The site on the UPF0102 protein HOJ77_03100 posed a mixed chemical problem. An antibody Fv had to cover a greasy helix face bordered by charged side chains, while also meeting the polar backbone of a neighbouring strand and loop. All structures and effects on binding were computed, and none was measured.

Target sequence: MAKHNKLGKDGELIAFMVLQRDGYNILQTNWKFQKAEVDIIAQKDGFLIFIEVKTRGSKKFGNPSDSIDKKKISLYKDAVEGYLEQYPSELEVRFDVVNIIIGKDETEIEHIPNAF

Starting Fv: VH: QVQLVQSGAEVKKPGSSVKVSCKASGGTSGPSTLSWVRQAPGQGLEWMGWIIPVVGVVNYAQKFQGRVIITADESSNTAYMELNSLKSEDTAVYYCAKDNNPSNPFSPDHPNQKIEIWGQGTMVTVSS VL: DIVLTQTPLSLPVSLGDQASISCRSSQSLVNSNGNTHLHWYLQKPGQSPKLLIYKVSNRASGVPDRFSGSGSGTDFTLKISRVEAEDLGVYFCSQEFRSFRYTFGAGTKLELK

Modelled complex:
Amino acid sequence: MAKHNKLGKDGELIAFMVLQRDGYNILQTNWKFQKAEVDIIAQKDGFLIFIEVKTRGSKKFGNPSDSIDKKKISLYKDAVEGYLEQYPSELEVRFDVVNIIIGKDETEIEHIPNAF
Amino acid sequence: QVQLVQSGAEVKKPGSSVKVSCKASGGTSGPSTLSWVRQAPGQGLEWMGWIIPVVGVVNYAQKFQGRVIITADESSNTAYMELNSLKSEDTAVYYCAKDNNPSNPFSPDHPNQKIEIWGQGTMVTVSS
Amino acid sequence: DIVLTQTPLSLPVSLGDQASISCRSSQSLVNSNGNTHLHWYLQKPGQSPKLLIYKVSNRASGVPDRFSGSGSGTDFTLKISRVEAEDLGVYFCSQEFRSFRYTFGAGTKLELK
């Protein structure tokens, strides 16, 4: 298994665990629609939440970019449309980011609601 | 339903190392943390770190970085805590403790993934 | 690290008394999703700690309703409406805010006068 694939999968498992601890009802993981892939889809407090998990292995590369490029945002919006077509919902839609840094001795986790 | 059983008491000399085991029974579902927490005689609780056994990712308290190694063996459902360069102030009861995790990660009830399940404790005495 | 300061460190009581224990955090324990990560444990003599209250006010399974928790942000309180002999021991608050990095208060010993 390629190392970057393992890091990303570990990050997604950690994000799942954090969201579950915080009372999120996890609806889907790695959900695909056409060209879009959403890492986690959840609901909580009247929101239907589409979540991007960003994982890296070192702090030394400075602060992670907080921005999500326009193409990614467009794909997420397409995913919302596709999801609601299959699973109708009246919940307000929200987009979150979970940033994860997996170091040798420390792991840092940051959940950013309404990130994009 | 999950139970944590730890290895027996140990007496160690300063400068040596100790490795305490913690065996989980009753199954593990989904990713969760397993923590090590110690308590010196007459003192409070001190978190040392956790491991997510399914992936081997760790998070150590700053005080113990460089001296503590937490590992897990998924095939035996056993976690280990090794503390090196022992000093007399390391005399304590060492607990493993686990978050309670839901049986169905896609339909969780009220989440209670905080330390809820504790092992019986392992006394480690460091004496010269 | 987030420091939890408990007061009092020792709380002498008579059976049937109401007891109140304070825990103050060095920073807010409300994360960006609205959850508050403050919990209470009871450790009876010779036993492992046992979860009593999680997320400020939720009683763990099997915990009697004479125990209640309250608070917000940085200031939290555990109350026992009528102390019974089985309630004696040391009470710890704890937090695992953000990255599951736990800290504990120093403890409050509930003991008979």
């Amino acid at each position: 298994m390629a190392k970057h694939n393992k890091l990303g999968k570990d990050g997604e498992l950690i994000a799942f665990m954090v969201l579950q601890r915080d009372g999120y009802n996890i609806l889907q993981t790695n959900w695909k629609f056409q060209k879009a892939e959403v890492d986690i889809i959840a609901q909580k407090d009247g929101f239907l939440i589409f979540i991007e998990v960003k994982t890296r292995g070192s702090k030394k590369f400075g602060n992670p970019s907080d921005s999500i490029d326009k193409k990614k945002i467009s794909l997420y919006k397409d995913a919302v449309e596709g999801y609601l077509e299959q699973y109708p919902s009246e919940l307000e839609v929200r987009f979150d980011v979970v940033n994860i840094i997996i170091g040798k001795d420390e792991t840092e986790i940051e959940h950013i609601p309404n990130a994009f | 339903q999950v139970q944590l059983v730890q290895s027996g008491a140990e007496v160690k000399k300063p400068g040596s190392s100790v490795k305490v085991s913690c065996k989980a029974s009753g199954g593990t579902s989904g990713p969760s943390t397993l923590s090590w927490v110690r308590q010196a005689p007459g003192q409070g609780l001190e978190w040392m770190g956790w491991i997510i056994p399914v992936v081997g990712v760790v998070n150590y308290a700053q005080k113990f970085q460089g001296r503590v190694i937490i590992t897990a063996d998924e095939s035996s459902n056993t976690a280990y805590m090794e503390l090196n360069s022992l000093k007399s102030e390391d005399t304590a009861v060492y607990y493993c403790a686990k978050d309670n995790n839901p049986s169905n990660p896609f339909s969780p009830d009220h989440p209670n993934q905080k330390i809820e399940i504790w092992g019986q404790g392992t006394m480690v005495t460091v004496s010269s | 690290d987030i420091v939890l300061t408990q007061t009092p460190l020792s709380l002498p009581v008579s059976l049937g008394d109401q007891a109140s224990i304070s825990c103050r955090s060095s920073q807010s324990l409300v994360n960006s999703n609205g959850n508050t990560h403050l919990h209470w444990y009871l450790q009876k003599p010779g036993q492992s700690p046992k979860l009593l209250i999680y997320k400020v006010s939720n009683r763990a399974s099997g915990v009697p309703d004479r125990f209640s928790g309250s608070g917000s942000g940085t200031d939290f309180t555990l109350k026992i409406s009528r102390v019974e002999a089985e309630d004696l021991g040391v009470y710890f608050c704890s937090q695992e805010f953000r990255s599951f990095r736990y800290t504990f208060g120093a403890g409050t010993k509930l003991e008979l006068k």

Numbering runs sequentially along each chain, without an antibody scheme, and residues lacking a chain label are the target's. At the start, heavy-chain CDR-H1 and CDR-H2 covered the helix around L13, I14 and M17, and CDR-H2 also followed the segment from D105 to T107. The light chain gathered around R21 and D22.

The first variant replaced heavy-chain E with P at position 116, and its predicted affinity was higher than the starting design's. Neither side chain at this CDR-H3 position held a steady target contact, so any benefit was presumably indirect, perhaps from a stiffer loop. Heavy-chain P31 picked up L13, while heavy-chain T33 left M17. This variant became the current lead.

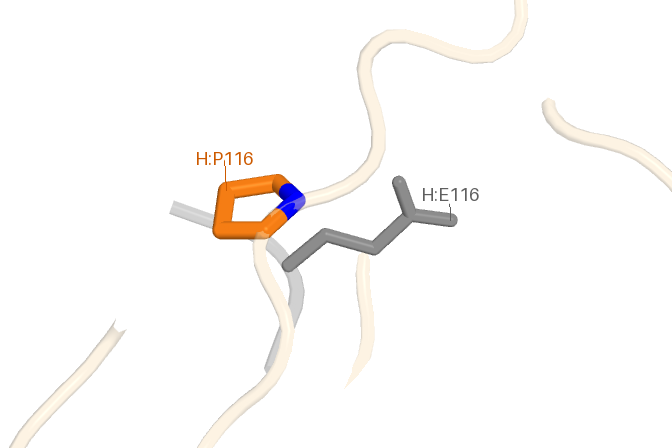
Heavy-chain E to P at position 116, with the old side chain gray and the new one orange; target residues, blue in the close-ups, are too distant to appear here. Dashes in these pictures mark polar contacts in a single prediction; the description keeps to bonds found in a majority of the models.

Once heavy-chain V to F at position 55, D to I at 99 and K to R at 114 were introduced with light-chain F to Y at 100, the Fv became a far weaker predicted binder. No reliable pose emerged. Heavy-chain V55 had rested on D10 and L13, and light-chain F100 on V18, R21 and I109. Extra bulk or a buried hydroxyl might have disturbed these patches, but no single replacement could be blamed.

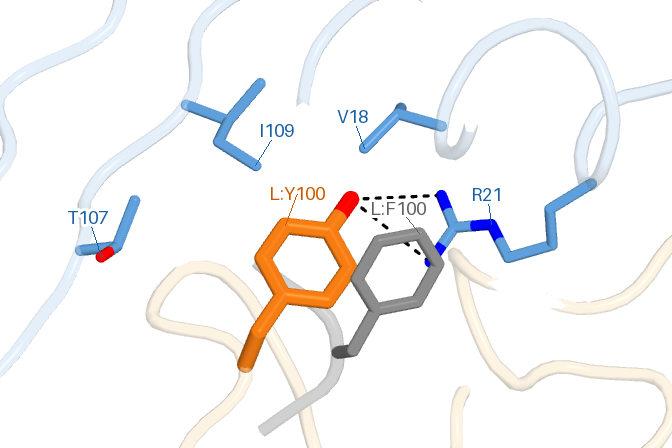
Light-chain F to Y at position 100, with target V18, R21, T107 and I109.

For heavy-chain V to I at position 55 alone, binding was expected to be stronger than the current lead's. Isoleucine kept the contacts with D10 and L13 and also reached I14. Its extra methylene probably filled out the hydrophobic contact while preserving valine's branched shape. The replacement was carried forward.

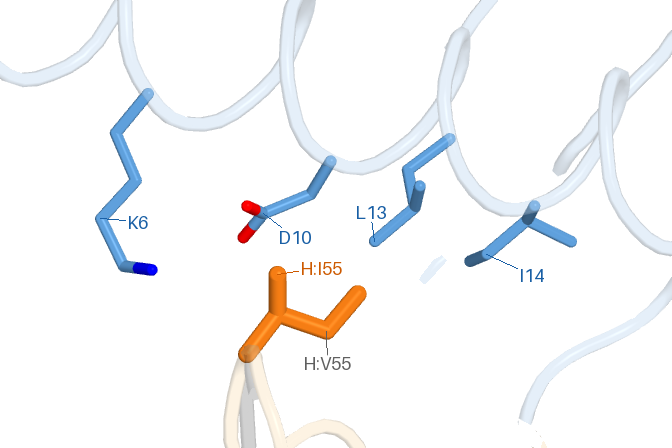
Heavy-chain V to I at position 55, with target K6, D10, L13 and I14.

Predicted binding after heavy-chain I to K at position 55 was sharply reduced. Lysine formed a salt bridge with D10 and still lay against L13, but it lost I14. An exposed ion pair apparently could not repay the loss of snug nonpolar packing, and isoleucine stayed.

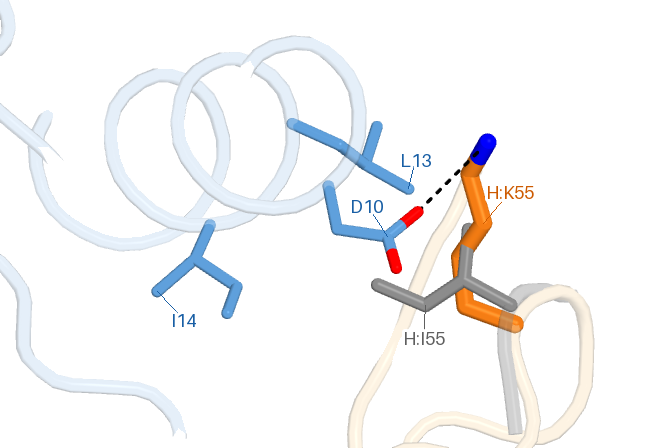
Heavy-chain I to K at position 55, with target D10, L13 and I14.

With heavy-chain S to Q at position 103 and Q to T at 113, plus light-chain E to D at 96 and Y to T at 102, the model suggested better binding. Among these positions, only light-chain 96 engaged the target. The shorter aspartate kept the salt bridge to R21 and added a backbone hydrogen bond to it, as did neighbouring light-chain F97, although light-chain R98 lost its salt bridge with E110. A closer fit around R21 may have helped, but the credit belonged to the set, which became the current lead.

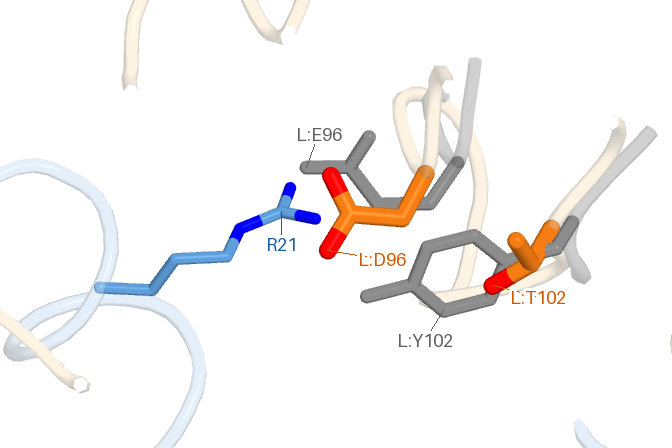
Light-chain E to D at position 96 and Y to T at 102, with target R21.

Once heavy-chain P to I at position 31 was in the sequence, computed affinity was essentially unchanged. Isoleucine covered L13 and M17 as proline had, but missed F16, and nearby contacts shifted in both directions. Either nonpolar residue seemed to serve, and proline was retained.

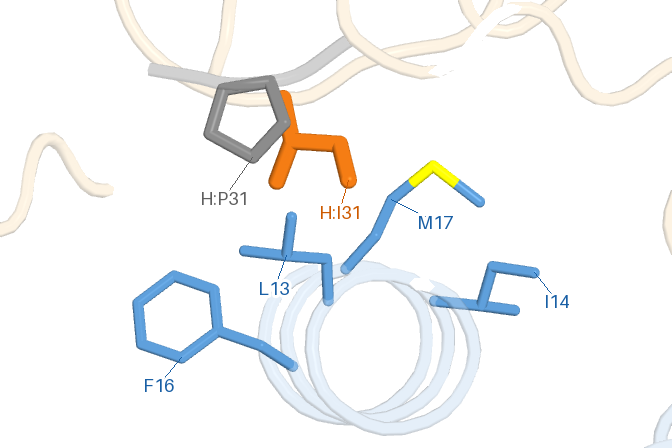
Heavy-chain P to I at position 31, with target L13, I14, F16 and M17.

The next variant combined heavy-chain V to Y at position 58 with light-chain N to V at 33, H to Q at 37 and F to Q at 97, and its modelled affinity was lower than the current lead's. Heavy-chain Y58 only grazed K104 and T107, and the hydrogen bonds from heavy-chain positions 58, 59 and 60 to T107 and D105 disappeared. Light-chain V33 traded a hydrogen bond with Y24 for packing against H111 and P113, while light-chain Q37 lacked histidine's bond to D22. The lost polar pairing was a plausible cause, and the set was dropped.

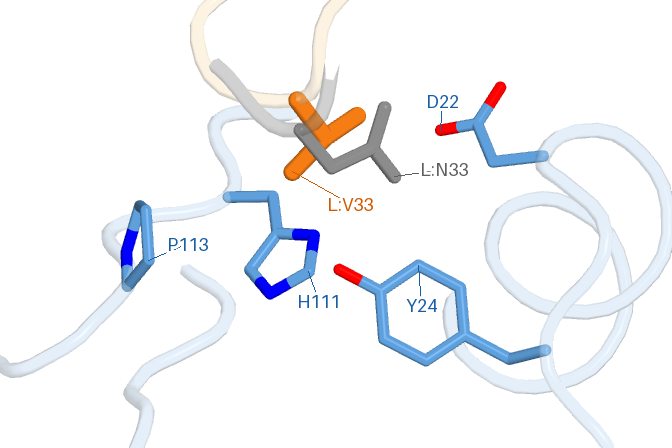
Light-chain N to V at position 33, with target D22, Y24, H111 and P113.

Once heavy-chain P to A at position 31 and I to Y at 52 were introduced with light-chain N to V at 33 and K to E at 55, the Fv became a weaker predicted binder. Heavy-chain Y52 kept I14 and M17 and hydrogen-bonded to the L13 backbone, but heavy-chain A31 gave up most of proline's helix coverage. Light-chain E55 could not donate lysine's hydrogen bond to the R21 backbone, and light-chain V33 again left Y24. These losses probably outweighed the gains, so the current lead stood.

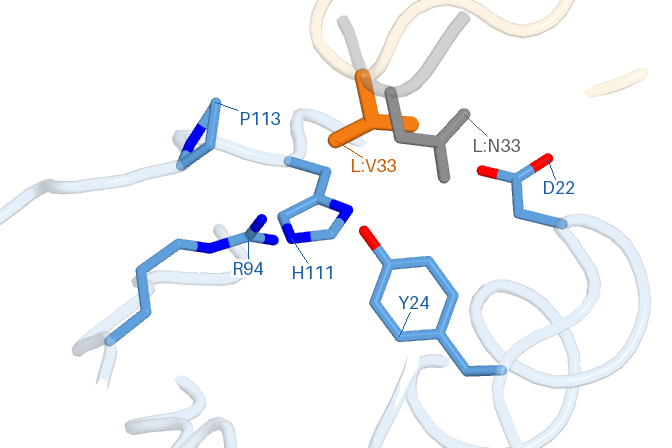
Light-chain N to V at position 33, with target D22, Y24, R94, H111 and P113.

For heavy-chain P to F at position 31 and N to R at 59, together with light-chain N to G at 31 and D to I at 96, expected binding was far weaker than the current lead's. The complex could not be modelled with confidence. The replacements removed side chains that had bonded to the T107 backbone, D22 and R21, so several polar anchors may have failed together.

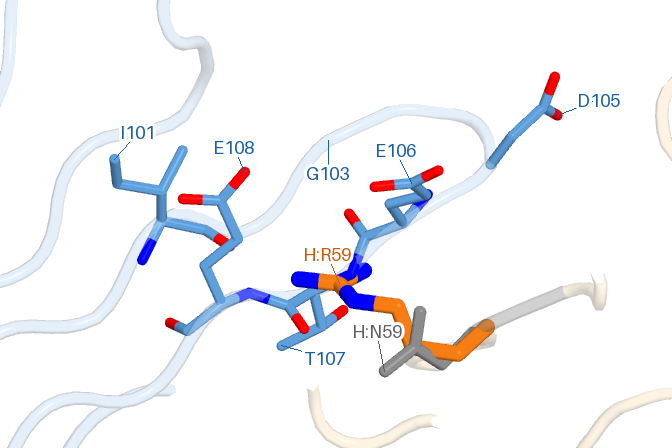
Heavy-chain N to R at position 59, with the variant laid onto the earlier pose beside target D105, E106, T107 and E108.

Predicted binding after heavy-chain P to K at position 108 was about the same. Neither residue made lasting contact with the target, which probably left the new charge without a partner. The current lead was kept.

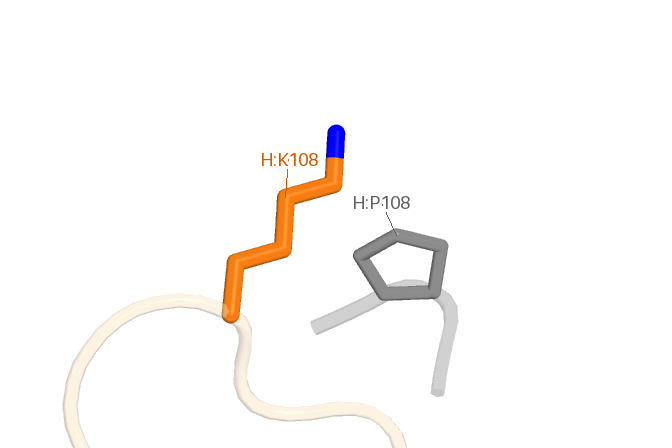
Heavy-chain P to K at position 108, with the old binder laid onto the new pose and no target residue in range.

With heavy-chain H to P at position 110, the modelled Fv bound about as well as the current lead. This CDR-H3 position also stayed clear of the target before and after, and the proline was not adopted.

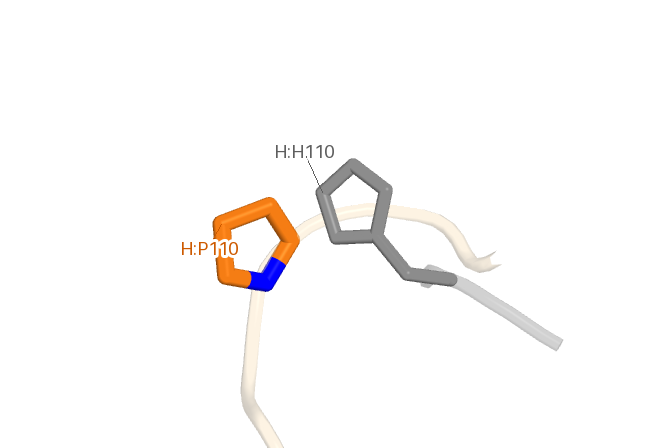
Heavy-chain H to P at position 110, with the old binder laid onto the new pose and no target residue nearby.

Once heavy-chain N to Y at position 59 was in the sequence, computed affinity was far lower, and no dependable pose remained. Asparagine had nestled against E106 and T107 and hydrogen-bonded to the T107 backbone. A compact amide seemed necessary there, consistent with the earlier variant that included arginine at this position.

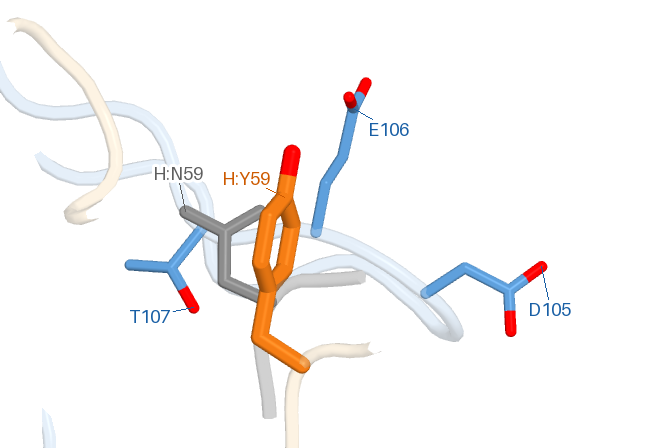
Heavy-chain N to Y at position 59, with target D105, E106 and T107.

The variant with light-chain F to I at position 97 had a predicted affinity similar to the current lead's. The backbone hydrogen bond to R21 vanished, while light-chain N33 gained contact with H111. That bond appeared dispensable, though phenylalanine was left in place.

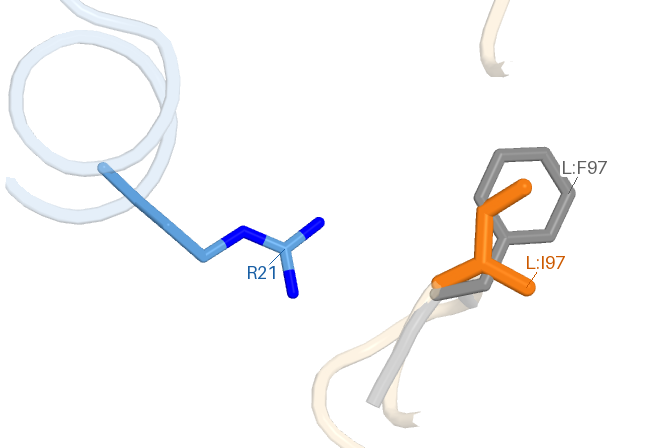
Light-chain F to I at position 97, with target R21.

Once heavy-chain P to A at position 102 and P to K at 108 were introduced with light-chain N to A at 33 and F to W at 100, the Fv became a tighter predicted binder. Light-chain W100 retained V18, R21 and I109 and extended its larger ring to M17. Light-chain A33 lay against D22 and Y24, its backbone bonding to K44. R21 lost its bonds to light-chain D96 but gained one to heavy-chain T33. Both heavy-chain replacements remained off the target, and the lysine had been neutral alone. The light-chain pair was thus the likelier source of the gain, though neither was tested separately. All four were carried forward.

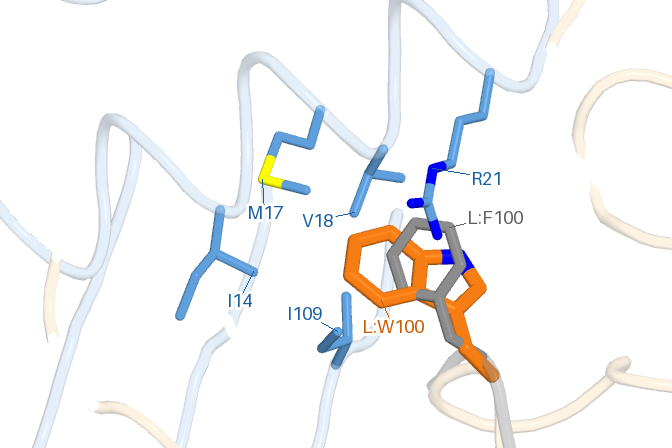
Light-chain F to W at position 100, with target I14, M17, V18, R21 and I109.

For heavy-chain T to N at position 33 and W to Y at 50, with light-chain N to M at 35 and S to R at 99, binding was expected to be far weaker than the current lead's. No trustworthy pose was found. The original residues had met R21, T107, D22 and I109, respectively. Methionine could not reproduce asparagine's hydrogen bond, and arginine may have crowded the strand, but their separate effects were unknown.

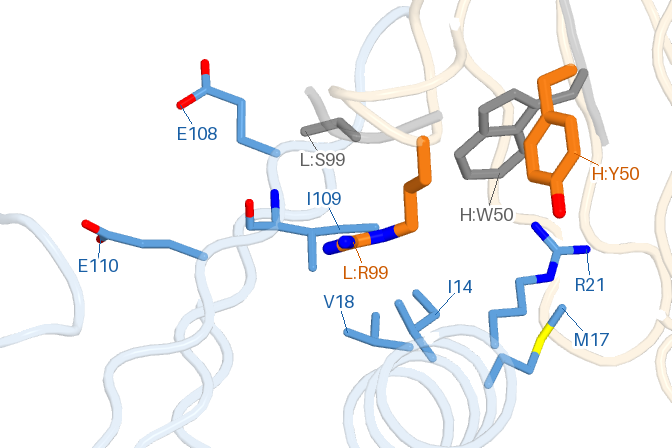
Light-chain S to R at position 99 and heavy-chain W to Y at 50, with the variant laid onto the earlier pose near target M17, V18, R21 and I109.

Predicted binding after heavy-chain I to L at position 52 and I to D at 55, plus light-chain N to L at 31 and S to I at 99, was greatly reduced, leaving no convincing pose. Aspartate would have brought a negative charge beside D10 and onto the greasy patch of L13 and I14. The light-chain replacements removed polar groups that had bonded to D22 and the I109 backbone. Any of these could have contributed, and none was kept.

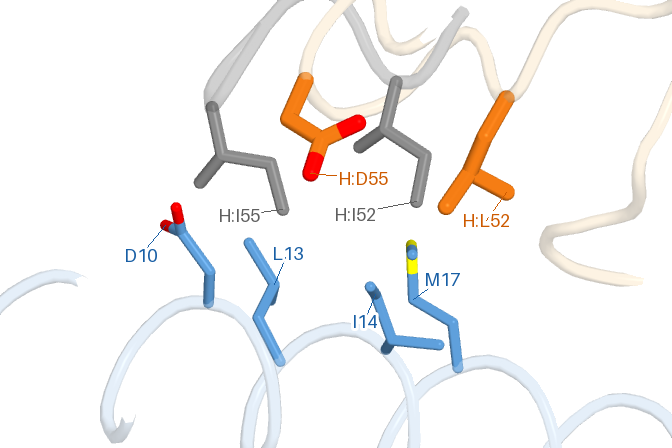
Heavy-chain I to D at position 55 and I to L at 52, with target D10, L13, I14 and M17.

The best design was the variant that introduced light-chain A33 and W100. It had a confidently modelled interface and far better predicted binding than the start. It also carried heavy-chain I55, A102, Q103, K108, T113 and P116, and light-chain D96 and T102.

Final Fv: VH: QVQLVQSGAEVKKPGSSVKVSCKASGGTSGPSTLSWVRQAPGQGLEWMGWIIPVIGVVNYAQKFQGRVIITADESSNTAYMELNSLKSEDTAVYYCAKDNNAQNPFSKDHPNTKIPIWGQGTMVTVSS VL: DIVLTQTPLSLPVSLGDQASISCRSSQSLVNSAGNTHLHWYLQKPGQSPKLLIYKVSNRASGVPDRFSGSGSGTDFTLKISRVEAEDLGVYFCSQDFRSWRTTFGAGTKLELK

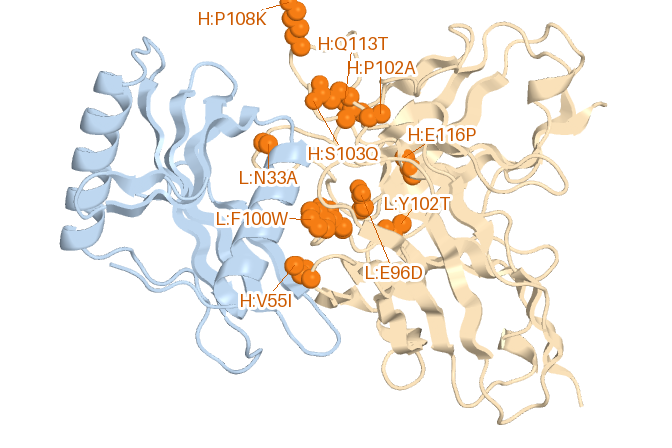
The final complex, with the target pale blue, the binder pale orange and side chains differing from the start as orange spheres.

Overall, the predictions favored nonpolar coverage of the helix from L13 to V18, using heavy-chain P31, I52 and especially I55. Light-chain W100 spanned M17, V18, R21 and I109, though its support came only from a combined variant. Along D105 to T107, they favored heavy-chain N59 and intact backbone pairing through heavy-chain V58 and Y60, with heavy-chain W50 and V57 packed alongside.

Around R21 and D22, the preferred design used hydrogen bonds from heavy-chain T33 and light-chain N31, N35, H37 and K55, without needing the R21 salt bridge. Small side chains sat at light-chain 33, beside Y24, and at light-chain 32 and 99, where serines bonded to the H111 and I109 backbone. The predictions argued against charge at heavy-chain 55, bulk at heavy-chain 59 and the removal of several polar anchors at once.